User: The target is an EVE domain-containing protein from Acinetobacter.

Target sequence: MQQHWLAYHQAHSEENPFPYAALEQSIVYSKEEFRLNAGDIIWMIQGEKISNKETRYTLVDCFTVHAKATPPAIVSDDFLYAYKGKKSLLTLPLELDKSNEDWQLIHQKFLTKRPGLKKVTTIEATALKNISGITKF

Starting binder: MSAEELKERARTARTPEEIRELYDYIRRHAPAVRDPESARVVRQVLGELERKLADPRAVSMIVLRRVSAIALKRISEALAQ

Backbone model:
């Protein structure tokens, strides 16, 4: 069965730009290796700290995993792994509204703020589908 | 301007004014994009940039840089043909 994964990165306003992954579609960089299968889905969410009390979240990409890739050297030395798809399922990024109940469910998972890829439950995947309008995978 | 130079400018844009420069470039070269799907995407980016640059409270540099990069890639591909 196709697994869904959530990638979260938080941009630090003083040191940004965020790594090149924020600018390329259908690729995610990771500090750790993960056992993804071809055909798995990666959802990418990025946080931007607006103030000490507020982070703005954006769903920046969604794609089907095709292959592993090697990160270019200009990406941080700590990002040793990349996972690449052929085509983004999300044409343009979507800002995530705090009043959205589906986002609230996903946001709870981000309270840990661990970098890397995390498997999502069926309920969380449904929330991401509702937010994005993406129905075919 | 080369695809690499455009990508670097989108990556390093730190202010809405730098994004306005990218917006102007995208608007000027949008007619070069002939592929209907790509042309639609570029037009959507232009609309989003216009709205966000007009409302300072809504500015997200992550979004501004990413949508700019998406449009710039489509333009670079069209100009290389």

Reply: All structures and outcomes here are computed predictions of the interface, untested by experiment.

User: With the starting binder as the reference, what does R11I+R14Y+I62Y+R65F do?

Reply: It underperforms badly in silico. In the reference, binder Arg11 rests against target Tyr20 and Leu23, and binder Ile62 against target Ala11, Gln46 and Glu48. Tyrosine may be too bulky at 62, but the mutant cannot be placed reliably, so the cause stays open.

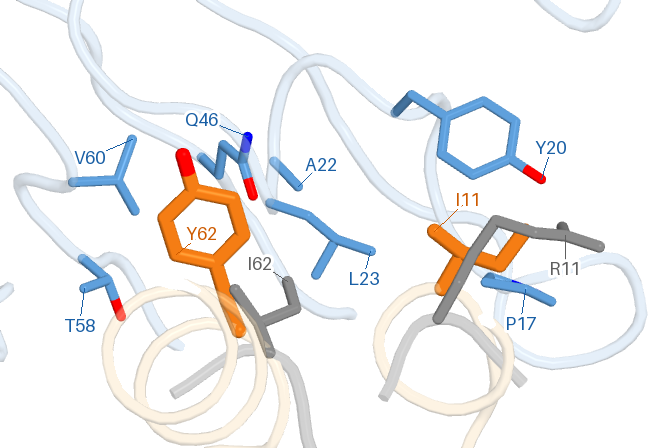
I62Y+R11I laid onto the reference pose, with old side chains gray, new ones orange and target residues, including Tyr20, Leu23 and Gln46, blue. The close-ups each come from a single predicted structure, whose polar contacts are dashed; only those that persist from model to model count as bonds in the text.

User: What about V45M+R57H+R66E?

Reply: A large predicted loss, with no dependable pose. Binder Arg66 forms a salt bridge with target Asp61 and hydrogen-bonds to the target backbone at Ala21, Ala22 and Val60. Glutamate reverses the charge and cannot donate those bonds, making it a plausible culprit.

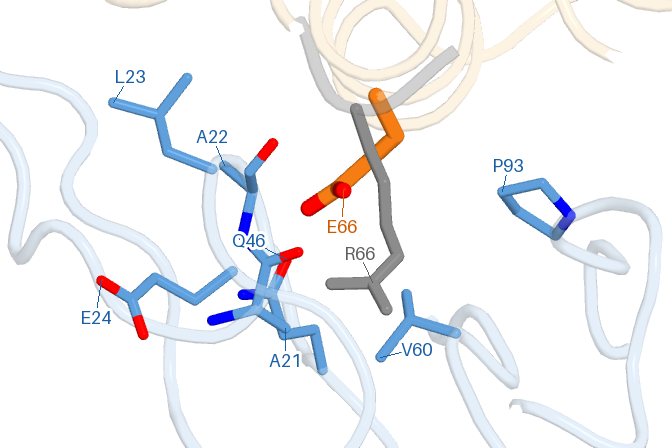
R66E near target Ala21, Ala22 and Val60.

User: And V41S+A58K+V63N?

Reply: This mutant also underperforms severely in silico. Binder Val41 meets target Thr91, and binder Val63 meets target Thr58 and Glu95. Polar replacements may weaken that packing, though the new geometry is uncertain.

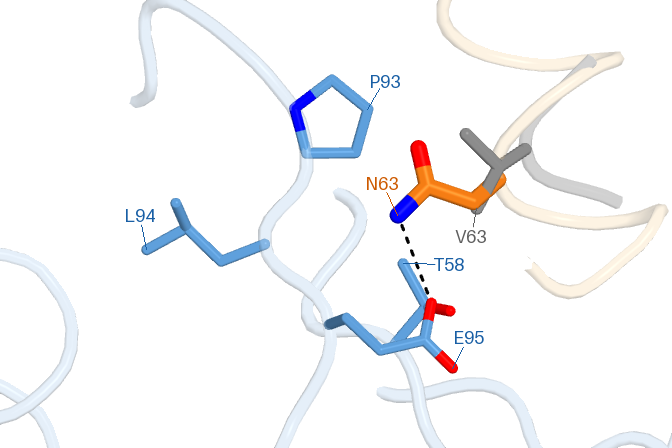
V63N beside target Thr58 and Glu95.

User: How does R11Y fare?

Reply: It outperforms in silico and becomes the reference. Binder Tyr11 keeps the contact with target Leu23 but drops Tyr20, and binder Ala58 loses its backbone hydrogen bond to target Arg56. An aromatic ring may suit the leucine better than arginine does, but the contacts alone don't explain the gain.

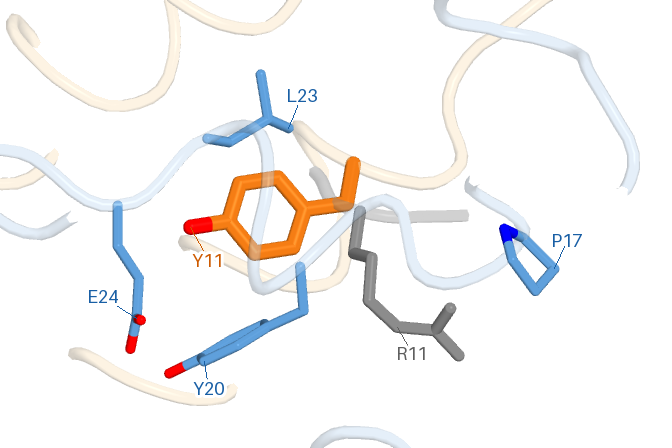
R11Y with target Tyr20, Leu23 and Glu24.

User: What happens with Y11F+S38D+V67R?

Reply: The predicted loss is large, and the binder's placement is unclear. Binder Tyr11 loses its hydroxyl, while Val67, which lies against target Pro93, becomes long and charged. Either could matter, as could the added aspartate.

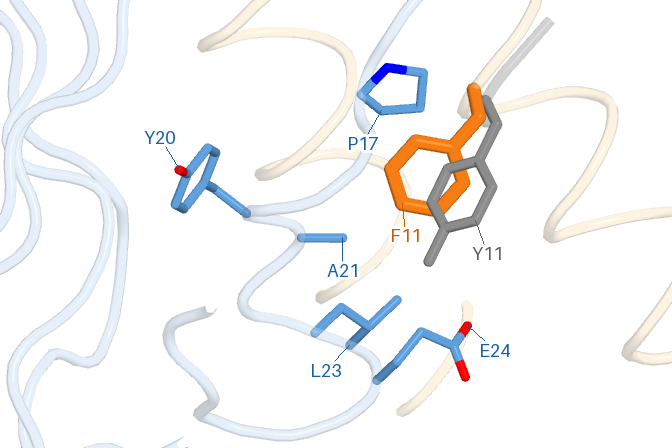
Y11F near target Tyr20 and Leu23.

User: And Y11W+V59H+R65M+R66Y?

Reply: In silico it underperforms by a wide margin. Replacing binder Arg66 removes the salt bridge to target Asp61, but without a trustworthy pose, no single edit can be blamed.

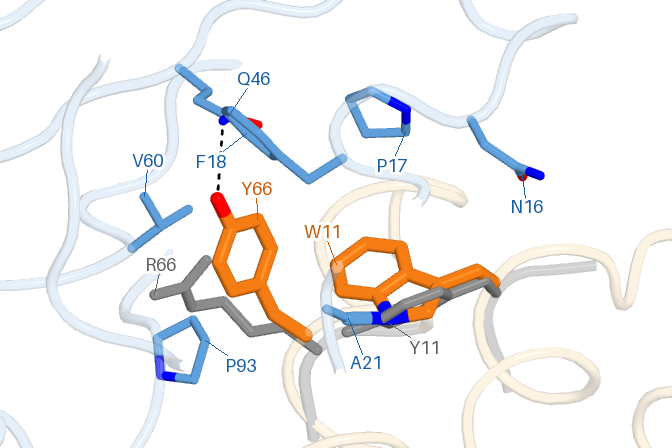
R66Y+Y11W among target Phe18, Gln46, Val60 and Pro93.

User: What does M61Y+I62R+V67K give?

Reply: A heavy predicted loss and an unresolved pose. Binder Ile62 fits among target Ala11, Gln46, Glu48 and Thr58, and binder Val67 against target Pro93. Long, charged side chains may fit poorly in both places.

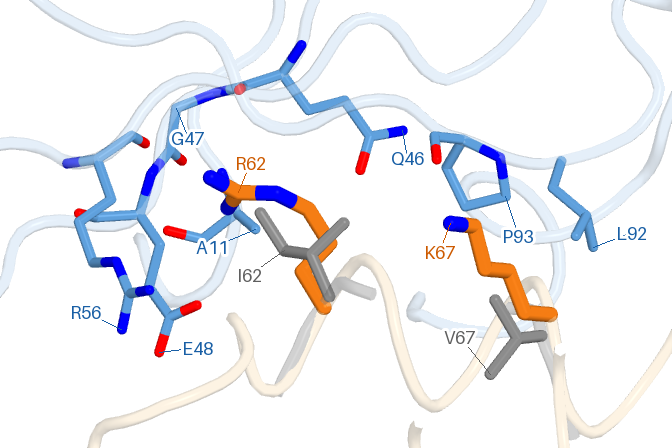
I62R+V67K laid onto the reference pose, near target Gln46, Glu48 and Pro93.

User: How about A58H?

Reply: It underperforms in silico. Alanine and histidine both merely graze target Arg56. However, binder Met61 loses its backbone hydrogen bond to target Glu48, and binder Ile62 leaves target Thr58, suggesting that this loop edit disturbs the start of helix 4.

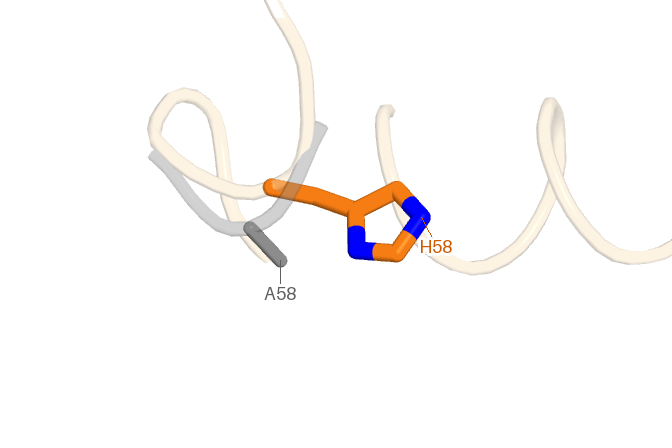
A58H, with no target residue close enough to draw.

User: And K73Y?

Reply: The result is a predicted loss. Binder Lys73 has no steady partner, whereas the tyrosine brushes target Leu23 and binder Ala69 picks up target Ala22. These contacts don't account for the decline.

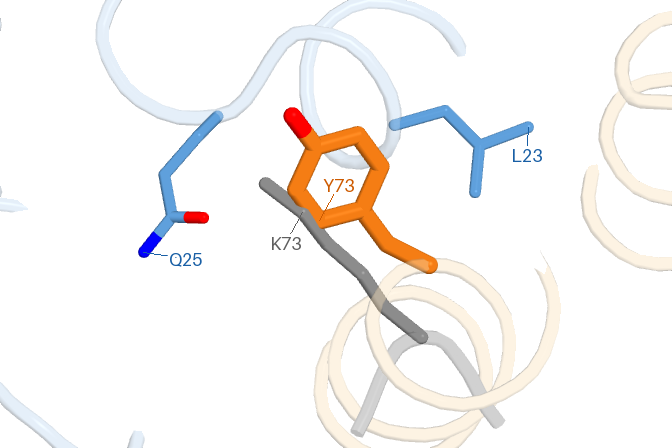
K73Y beside target Leu23 and Gln25.

User: What does K7L+R57N+I62T+V67S do?

Reply: It strongly outperforms in silico and is the new reference. Binder Thr62 stays against target Gln46 and Thr58, adds hydrogen bonds to Gln46 and Glu48, and makes a backbone bond with Glu48 too. A small hydroxyl side chain plausibly suits this polar patch better than isoleucine, though the edit isn't isolated. Binder Ser67 only skims target Pro93, while binder Val45 gains contact with target Leu92. Little changes at binder positions 7 and 57.

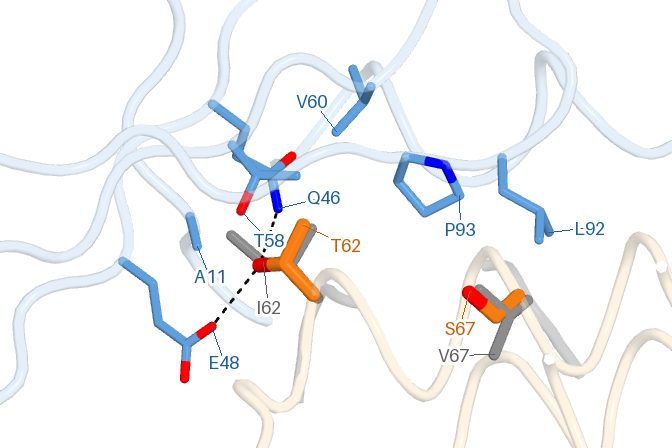
I62T+V67S with target Gln46, Glu48, Thr58 and Pro93.

User: How does S60E+M61Y+K73R compare?

Reply: It shows a predicted loss, and the pose shifts. Binder Arg73 gains a salt bridge with target Glu24. Binder Glu60 hydrogen-bonds to target Gln46 but sits close to the like-charged Glu48, and binder residues 61 and 62 lose their bonds to that glutamate. Repulsion there may outweigh the additions.

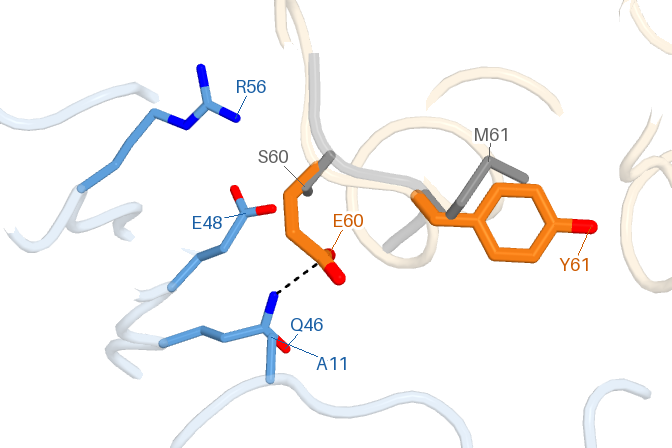
S60E+M61Y near target Gln46, Glu48 and Arg56, with the old binder laid onto the new pose.

User: And Q44L+R66E+S67I+K73S?

Reply: This one underperforms sharply in silico, with no reliable placement. Binder position 66 again turns negative where arginine pairs with target Asp61. The replacement of binder Gln44, which rests on target Leu92, could also contribute.

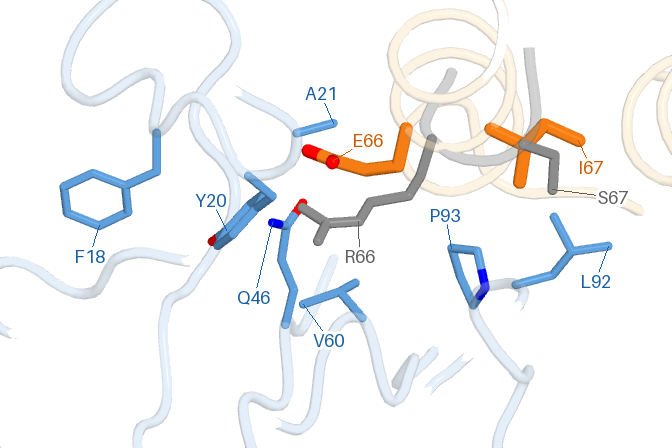
R66E+S67I near target Val60, Leu92 and Pro93.

User: What about Q44T+V59Y+T62K+K73H?

Reply: A large predicted loss. Lysine is probably too long to reproduce binder Thr62's hydrogen bonds to target Gln46 and Glu48, despite its complementary charge. The uncertain pose and accompanying edits leave that an inference.

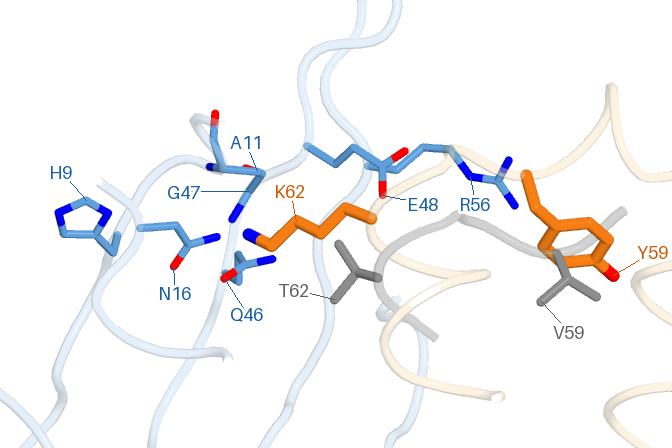
T62K+V59Y laid onto the reference pose, near target Gln46, Glu48 and Arg56.

User: And A58S+V59R+V63E?

Reply: The mutant greatly underperforms in silico and finds no convincing pose. Binder Ala58 and Val59 hardly reach target Arg56, but binder Val63 sits on target Thr58. A glutamate there might be repelled by nearby target Glu95.

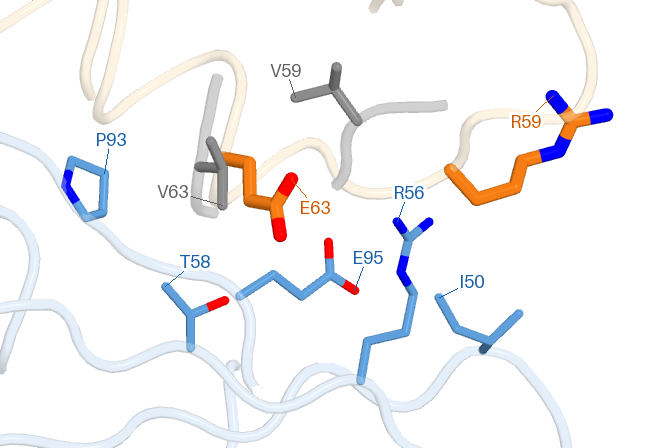
V63E+V59R laid onto the reference pose, near target Arg56, Thr58 and Glu95.

User: What comes of L7G+R66Y+K73M?

Reply: A predicted gain, so this becomes the reference. Binder Tyr66 gives up arginine's salt bridge and backbone bond, but lies against target Ala22, Val60 and Pro93 and hydrogen-bonds to Gln46. A ring with a hydroxyl seems suited to this nonpolar patch with a polar edge. Binder Met73 meets target Gln25.

In helix 1, binder Tyr11 adds contact with target Glu24 and a hydrogen bond to the Gln25 backbone, and binder Thr12 reaches target His12. Gly7 has no steady partner, and binder Val45, Asn57 and Ser60 lose contacts. R66Y also appears in an earlier losing mutant, so its context probably matters.

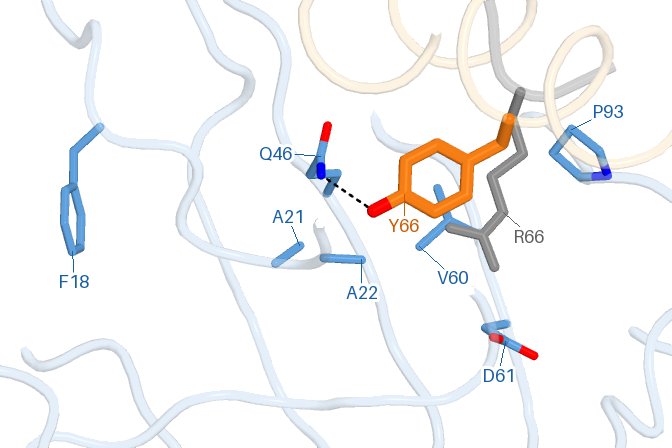
R66Y among target Ala22, Gln46, Val60, Asp61 and Pro93.

User: How does N57R+V63D+R74K fare?

Reply: It underperforms heavily in silico and adopts a different pose. Binder Val63 lies against target Glu95, whereas the aspartate hydrogen-bonds to target His9, and binder Lys74 pairs with Glu95 instead. Charge repulsion may drive the rearrangement.

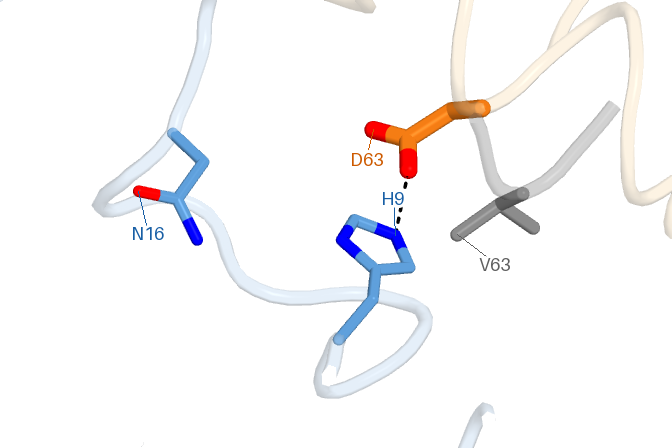
V63D near target His9 and Asn16, with the old binder laid onto the new pose.

User: And Y11S+V59Q+Y66T?

Reply: The predicted loss is steep. In a shifted pose, binder Ser11 only grazes target Phe18, giving up tyrosine's contacts along target Ala22 to Gln25. Binder Thr66 touches target Tyr20 and Pro93 but lacks the Gln46 bond, and binder Thr12 and Arg14 leave target His12. The small side chains probably cannot fill the rings' space.

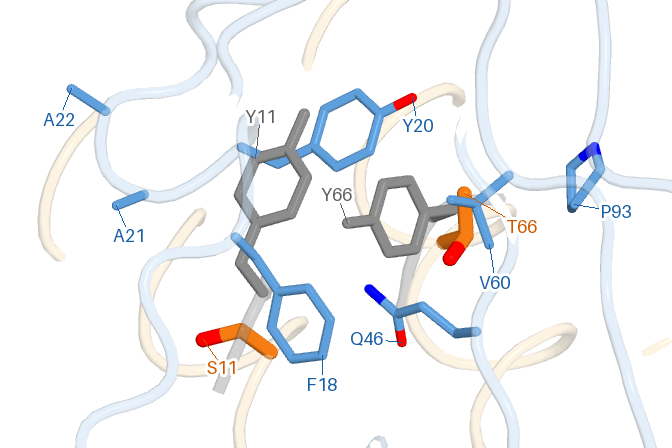
Y66T+Y11S with target Phe18, Tyr20, Gln46 and Pro93.

User: What does Y66L do alone?

Reply: It underperforms in silico. Binder Leu66 keeps target Val60 and Pro93 but loses Ala22 and the Gln46 hydrogen bond. Binder Tyr11 and Thr12 also shed contacts, although Val45, Asn57 and Ser60 regain theirs. Tyrosine thus appears to offer more than nonpolar packing, perhaps helping to seat helix 1.

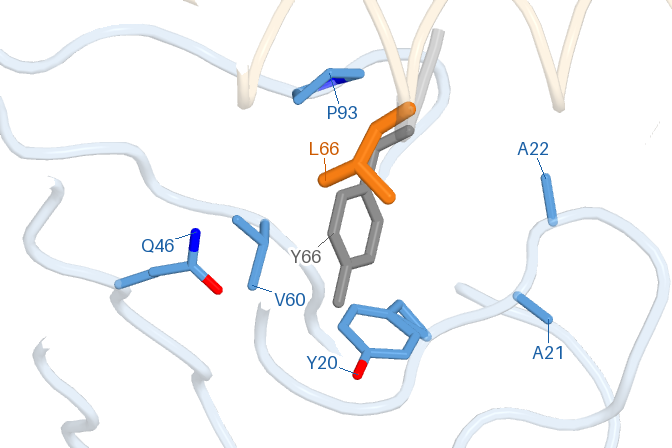
Y66L near target Ala22, Gln46, Val60 and Pro93.

User: And Y11S+R14S+Y66I?

Reply: That brings a large predicted loss and a shifted pose. Binder Ile66 retains only target Val60 and Pro93, and binder Ser11 scarcely reaches the target. Removing binder Arg14 also costs its contact with target His12 and its salt bridge to Glu14. Weakening both helices together may explain the size of the loss.

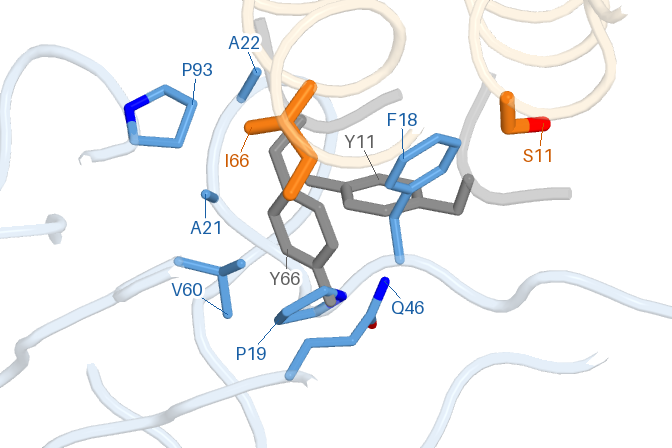
Y66I+Y11S with target Phe18, Val60 and Pro93.

User: Which design is best overall?

Reply: The one carrying K7G+R11Y+R57N+I62T+R66Y+V67S+K73M. It far outperforms the start in silico, and its interface is predicted with confidence.

Final binder: MSAEELGERAYTARTPEEIRELYDYIRRHAPAVRDPESARVVRQVLGELERKLADPNAVSMTVLRYSSAIALMRISEALAQ

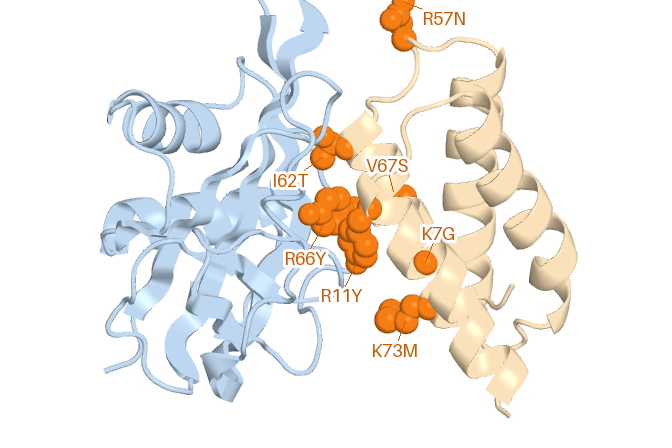
The final complex, with the target pale blue, the binder pale orange and side chains that differ from the start as orange spheres.

User: What does this target want from a binder?

Reply: The predictions favor an interface centered on binder helix 4. Position 62 suits a small hydrogen-bonding residue, threonine, facing target Gln46 and Glu48, beside the backbone bond from binder Met61. Position 66 favors tyrosine over leucine, covering target Ala22, Val60 and Pro93 while bonding to Gln46. Binder Val63 and Ser67 stay compact, and binder Val41, Gln44 and Ile70 gather around target Leu92.

On helix 1, they favor Tyr11 against target Ala22 to Gln25, with binder Thr12 and the nearby loop residue Arg14 engaging target His12.

They disfavor acids at binder positions 60, 63 and 66, bulky or long charged residues at 62 and 67, and small replacements for Tyr11 and Tyr66. Most of these lessons come from combined edits, so the two tyrosines, each compared through a single edit, have the most direct support.